Designing a minibinder for the copper chaperone PCu(A)C

The target is the copper chaperone PCu(A)C from Rhodobacterales: MTLLKCLMTASALALAAGAALADSEIAVKDAYARVSSAAARSGAIFMVIENHGTTDDRLVAAASDVSARTELHTHILGADGVMQMVAVKEGFPVPAHGTHILQRGADHVMLMGLTAPLVDGESVKLTLSFESGKTVELDVPVDSARTVAAPMDGQPMDGAMHSSH

The starting design is a helical minibinder of 88 residues: DDIEEFESIYKGIMYALQQNDKELLKIYIEKMIEMIERLGFSEEFVEMFRELAEKVENVGNPFELFDDFYLVFFEVWEELMRRRRRRQ

Backbone model:
């Protein structure tokens, strides 16, 4: 009786401690927003999403006070060889100890029905919502002059060194 | 119909971007401007495509402008869909 009660008590504490450690830990890096012109009513946001936690998570929604609608989108190569824009209703997975990269020509956040111009050098407030119930609020700088894909960790340096000659 | 015309021009532009073909890209940009003007879109739409045409002249690889074209196409698409819903 007494030994079994001690084991059950210890097991309950271990379960409680395990539950407290089983979580996602979301960080967002290198976020920026882009528009095609000052008159544009749409924009795109790119970023790197990191999960430093022990539980998988998923970006499922985004919102901004500067847009009437905010959606998760990607590009796919259609059967006719032409790139197509599609909404990603299931959202973007961010595995435990992993990353998800939103980059030009691929996954991104789409701002639609902008209520005010997006001006280079200013910031846009963005709220990200995750499947776990976590939210992340960002001040995203507008940088439409960035004409290349966002920098990505793990980009091979060998390609640049080998191209020198 | 207007949707089919838009899709045809959209495909032409995306193909020209993938082929790095500035001259073909300019041809399709003018086709889009002609459609926009004929349909009576506001002058901001024409200005967006005029800005894209100028950017095409100034870049080494026009595929760098893919997202700019994508954003402007999305705005044209949204306006076409808004007008179709009004006409039923």
């Amino acid at each position: 009786m007494t030994l079994l009660k001690c084991l059950m008590t210890a097991s309950a504490l271990a379960l409680a401690a395990g539950a407290a450690l089983a979580d996602s830990e979301i960080a967002v890096k290198d976020a920026y927003a882009r528009v095609s012109s000052a008159a544009a009513r749409s924009g795109a946001i790119f970023m790197v999403i990191e999960n430093h936690g022990t539980t998988d998570d998923r970006l499922v929604a985004a919102a901004s006070d500067v847009s009437a609608r905010t959606e998760l989108h990607t590009h796919i190569l259609g059967a006719d060889g032409v790139m197509q824009m599609v909404a990603v209703k299931e959202g973007f997975p961010v595995p435990a100890h992993g990353t998800h990269i939103l980059q030009r020509g691929a996954d991104h956040v789409m701002l639609m029905g902008l209520t005010a111009p997006l001006v280079d050098g200013e910031s846009v407030k963005l709220t990200l919502s995750f499947e776990s119930g976590k939210t992340v609020e960002l001040d995203v700088p507008v940088d439409s002059a960035r004409t290349v894909a966002a920098p990505m960790d793990g980009q091979p340096m060998d390609g640049a060194m080998h191209s020198s000659h | 119909d207007d949707i089919e015309e838009f899709e045809s021009i959209y495909k032409g532009i995306m193909y020209a971007l993938q082929q790095n073909d500035k001259e073909l890209l300019k041809i399709y940009i003018e086709k889009m401007i002609e459609m926009i003007e004929r349909l009576g879109f506001s002058e901001e739409f024409v200005e967006m495509f005029r800005e894209l045409a100028e950017k095409v002249e100034n870049v080494g690889n026009p595929f760098e402008l893919f997202d700019d074209f994508y954003l402007v196409f999305f705005e044209v698409w949204e306006e076409l869909m808004r007008r179709r819903r009004r006409r039923q």

The site is mostly strands and loops. The target's strands present His73, His75, Met83, Met85, Met110 and Met112, a largely uncharged surface with Arg34, Arg69 and Arg104 around it, and a loop runs from Val35 to Arg41. The binder lays helix 4 on the strands, helix 3 beside that loop and helix 1 near the target's Val82.

All structures and binding outcomes here are computed, and none has been measured. Each mutant is made from, and compared with, the best design so far, called the parent.

True or false: F74W is predicted to outperform the parent? False, the two would tie. In helix 4, the binder's Phe74 rests on the target's His73, Met85, Met110 and Met112. The larger tryptophan keeps all but Met85, so it fits without adding a partner. Phe74 stays.

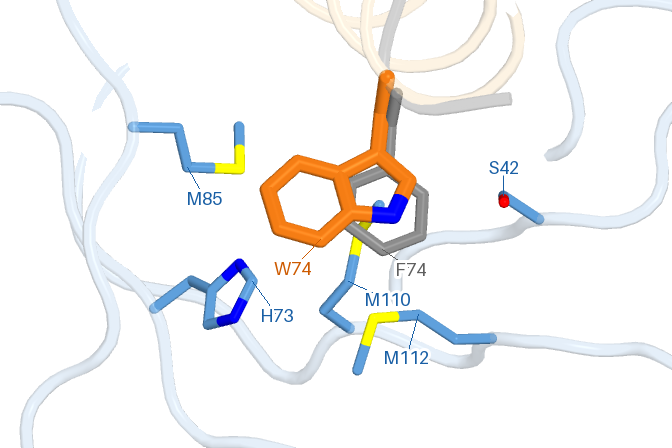
F74W beside the target's His73, Met85, Met110 and Met112, with the old side chain gray, the new one orange and target residues blue. The close-ups each come from a single predicted structure, whose polar contacts are dashed; some don't hold up in repeat predictions, and the text doesn't count them.

What is the expected effect of V72I on binding? Essentially none. Val72, also in helix 4, only grazes the target's Ser36. Isoleucine's extra carbon brings it against that serine, but so small a contact with a polar residue apparently adds little, and the swap is dropped.

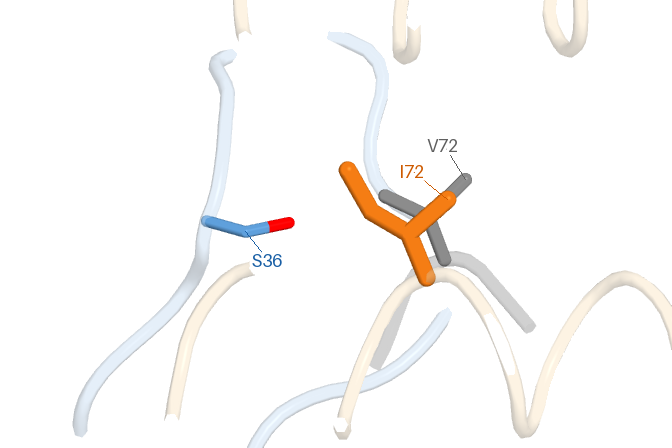
V72I next to the target's Ser36.

What's N58K likely to do to binding? Likely nothing. Neither asparagine nor lysine at this helix 3 position makes lasting contact with the target, so the added charge has no partner there. The parent is unchanged.

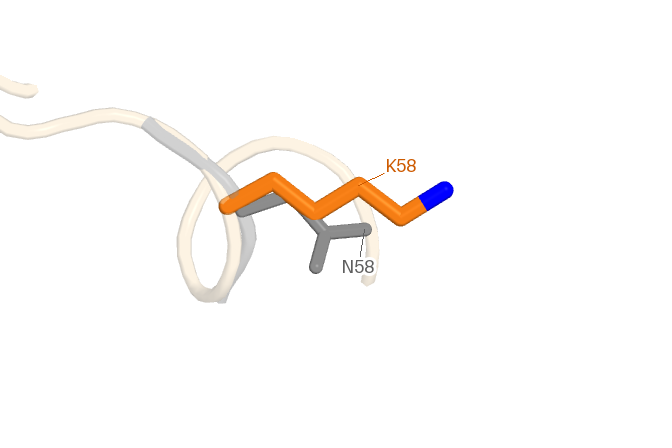
N58K, with no target residue near enough to draw.

How does F66Y/Y70R alter the predicted interaction? It is diminished. In the parent's helix 4, Phe66 lies against the target's His75, Met83 and Gly105, and Tyr70 against His75 and Met85. The mutant cannot be placed reliably, so its contacts are unknown. A hydroxyl or a positive charge may be hard to bury here, but neither swap can be blamed alone, and both are discarded.

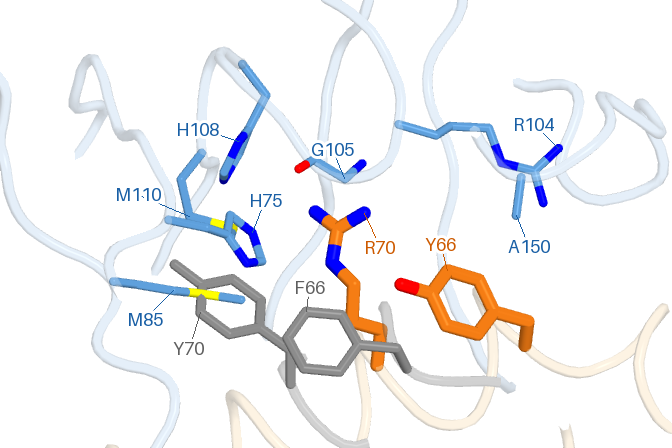
F66Y/Y70R among the target's His75, Met85, Arg104, Gly105, His108 and Met110.

Would Y70S outperform the parent in the predictions? Yes, by a wide margin. Serine gives up the tyrosine's contact with the target's Met85, but still sits against His75 and now hydrogen-bonds to it. The fit shifts elsewhere too: the binder's Met48 reaches Ser37, while its Leu71 leaves Val35 and Gly43. A small polar side chain probably suits the histidine better than a bulky ring. This mutant becomes the parent.

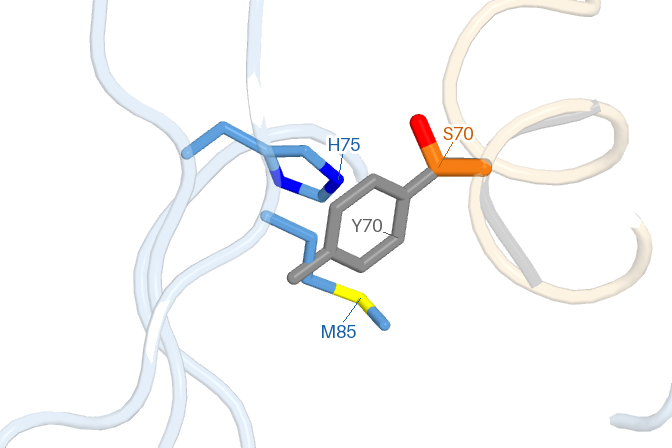
Y70S by the target's His75 and Met85, with the old binder laid onto the new pose.

What effect is E51Q expected to have? It should diminish binding sharply. Glu51, in helix 3, nestles against the target's Ser37 and hydrogen-bonds to both that residue and the backbone of Ala38. Glutamine merely brushes Ser36 and Ser37. The two side chains are almost the same size, so the loop seems to need the stronger hydrogen-bond acceptor that a charged carboxylate provides. Glu51 is kept.

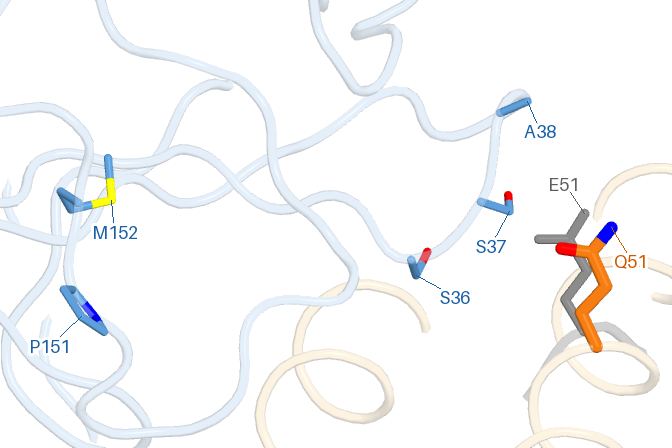
E51Q near the target's Ser36, Ser37 and Ala38.

What's K55L likely to do to binding? Likely diminish it greatly. One turn along helix 3, Lys55 hydrogen-bonds to the backbone of the target's Ser36, though it lies near the like-charged Arg34. Leucine removes that repulsion but cannot make the bond, and the binder's Ser70 also loses its hold on His75. The lysine's bond appears to be worth more than its awkward charge costs, and Lys55 stays.

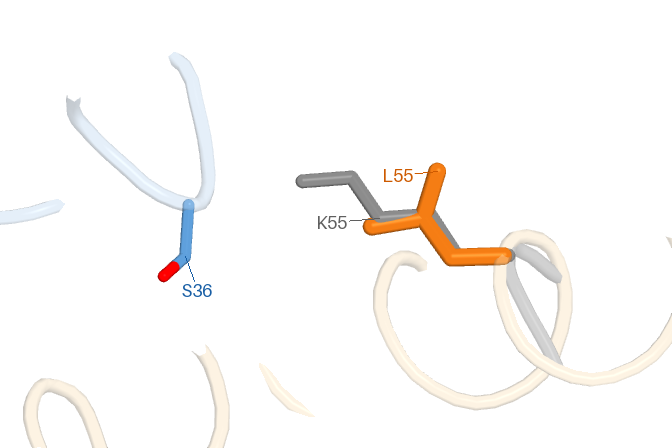
K55L by the target's Ser36, with the old binder laid onto the new pose.

How does M48T change the modelled interaction? It leaves it about as strong. Met48, in helix 3, spreads over the target's Ser37, Ala39 and Ala40. The shorter threonine reaches only Ser37, but hydrogen-bonds to it, while the binder's Glu51 loses its own bond to that serine and Glu47 picks up Ala39. Gains and losses plausibly cancel, and the parent keeps methionine.

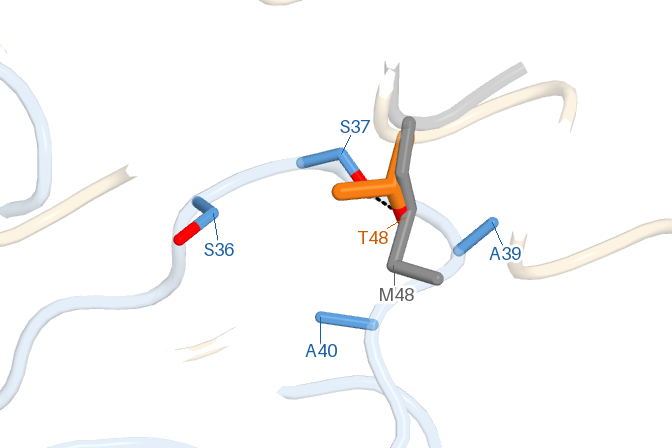
M48T beside the target's Ser36, Ser37, Ala39 and Ala40.

True or false: F74W, made now in the Ser70 parent, is predicted to outperform it? True. This time tryptophan retains all of phenylalanine's partners on the target: His73, Met85, Met110 and Met112. The binder's Ser70 also gains contact with Met85, and Asp68 adds a backbone hydrogen bond to Ser36. Shrinking residue 70, one turn away, may have let the larger ring settle in, so a swap that ties once can deserve another try. Trp74 is carried forward.

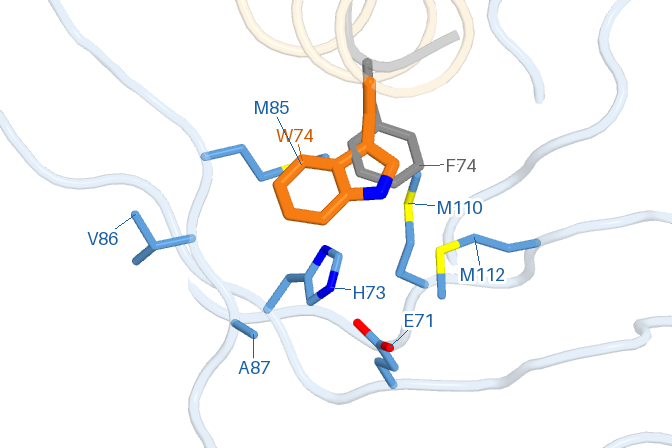
F74W among the target's His73, Met85, Val86, Met110 and Met112.

What should we expect from Y10D? Weaker predicted binding. In helix 1, Tyr10 leans on the target's Val82 and hydrogen-bonds to the backbone of Met83. Aspartate holds neither contact, probably because it is too short, and the binder's Gln18 loses its bond to the Gly81 backbone as well. The swap is set aside.

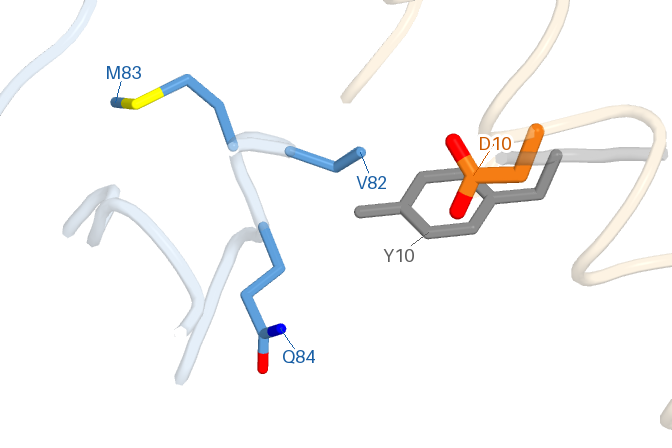
Y10D near the target's Val82, Met83 and Gln84.

What's F66L likely to do to binding? Likely nothing much. Leucine still covers the target's His75 and Met83, giving up only Gly105. Nearby, the binder's Asp67 gains contacts with Phe46 and the Gly105 backbone, while Asp68 loses a salt bridge to Arg104. A greasy side chain seems sufficient here even without a ring, but with no gain, Phe66 remains.

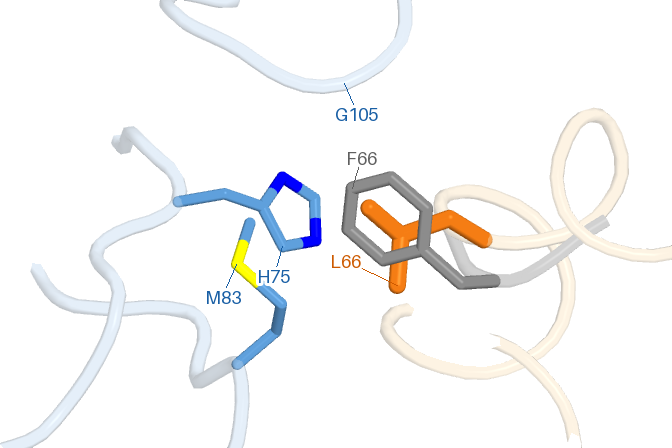
F66L against the target's His75, Met83 and Gly105.

How does Y10R/E44R alter the predicted interaction? It is enhanced. Arg10 gives up tyrosine's contact with the target's Val82 but keeps the bond to the Met83 backbone, which aspartate could not make. In helix 3, Glu44 rests on the target's Ala39, whereas Arg44 lies against Arg41. Arginines can stack despite their like charges, and the binder's Leu71 also regains Gly43, but these contacts do not clearly explain the gain. Neither swap can take the credit alone, and both enter the parent.

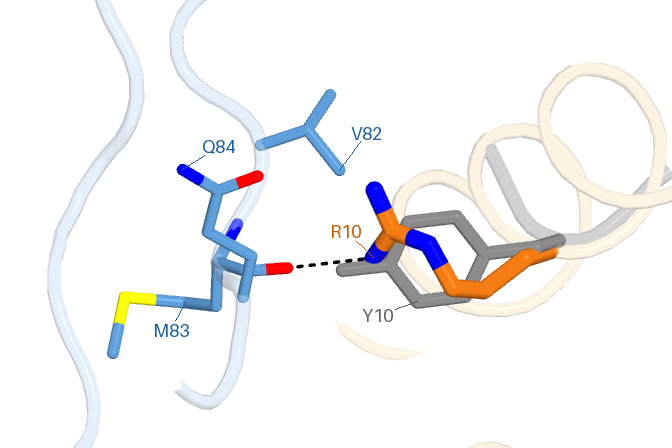
Y10R beside the target's Val82, Met83 and Gln84.

Would D67M outperform the parent in the predictions? No, it would underperform. Asp67, in helix 4, touches the target's Gly105 and forms a salt bridge with Arg104. Methionine lies instead against Phe46, His75 and His108, and the neighboring Asp68 loses its own bridge to Arg104. The new packing evidently cannot make up for leaving that arginine without either aspartate, so Asp67 is retained.

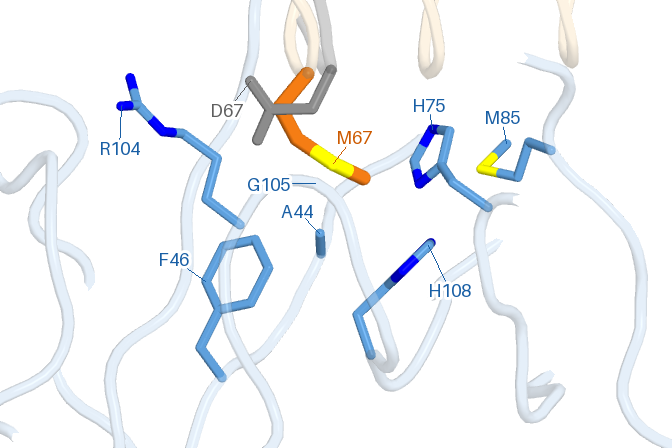
D67M among the target's Phe46, His75, Arg104, Gly105 and His108.

What is the expected effect of E64D/M81E? No real change in binding. Both positions are in the binder's helix 4. Asp64 loses glutamate's contact with the target's Met157 but keeps the backbone hydrogen bond to Arg104, a kind of bond that need not depend on side-chain length. The binder's residue 81 has no stable contact as either methionine or glutamate. Neither swap is kept.

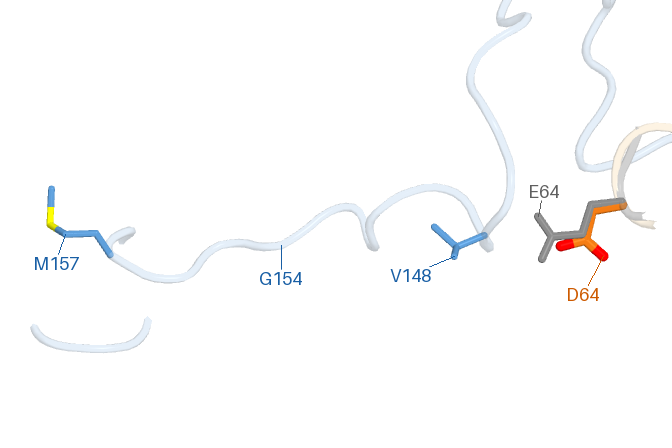
E64D near the target's Val148, Gly154 and Met157.

What's R44F likely to do to binding? Likely diminish it. Phenylalanine still lies against the target's Arg41 and removes the like-charge pairing, which looks attractive on paper, though the binder's Glu47 slips off Ala39. The contacts explain this poorly; perhaps the loop's edge suits a flexible polar side chain better than a rigid ring. Arg44 stays.

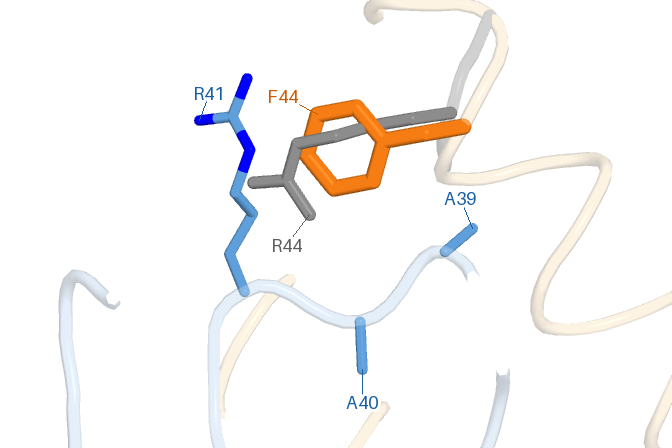
R44F by the target's Ala39, Ala40 and Arg41.

The best design overall carries Y10R/E44R/Y70S/F74W. It has a confidently modelled interface and is predicted to bind far better than the start: DDIEEFESIRKGIMYALQQNDKELLKIYIEKMIEMIERLGFSERFVEMFRELAEKVENVGNPFELFDDFSLVFWEVWEELMRRRRRRQ

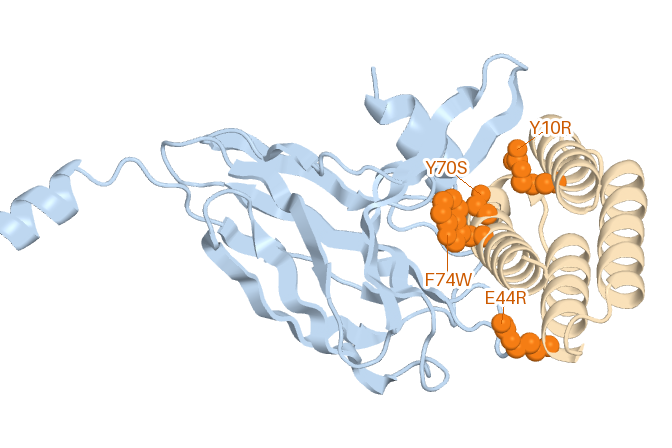
The final complex, with the target pale blue, the binder pale orange and the side chains that differ from the start as orange spheres.

So what does this target want? On its histidine and methionine surface, the predictions favor a small hydrogen-bonding residue at binder position 70, facing His75, together with tryptophan at 74, which in the final model covers His73, Met85, Val86 and Met110. Position 66 takes either phenylalanine or leucine. Around this center they favor polar anchors: Glu51 and Lys55 for the target's loop from Ser36 to Ala38, Asp67 for Arg104, and a side chain at 10 that can reach the Met83 backbone. Arg10 and Arg44 are supported as a pair.

The binder's Leu71 also packs into the center, Glu75 bonds to the target's Arg41 and Ser42, and Asp68 and Glu78 pair with Arg34 and Arg69, though no mutant tests these positions. The swaps tried at 48, 58, 64, 72 and 81 make little predicted difference.

The predictions argue against neutralizing Glu51, shortening residue 10 to aspartate, combining Tyr66 with Arg70, and trading the charged residues at 44, 55 or 67 for greasy ones, even where that removes an apparent repulsion or adds packing.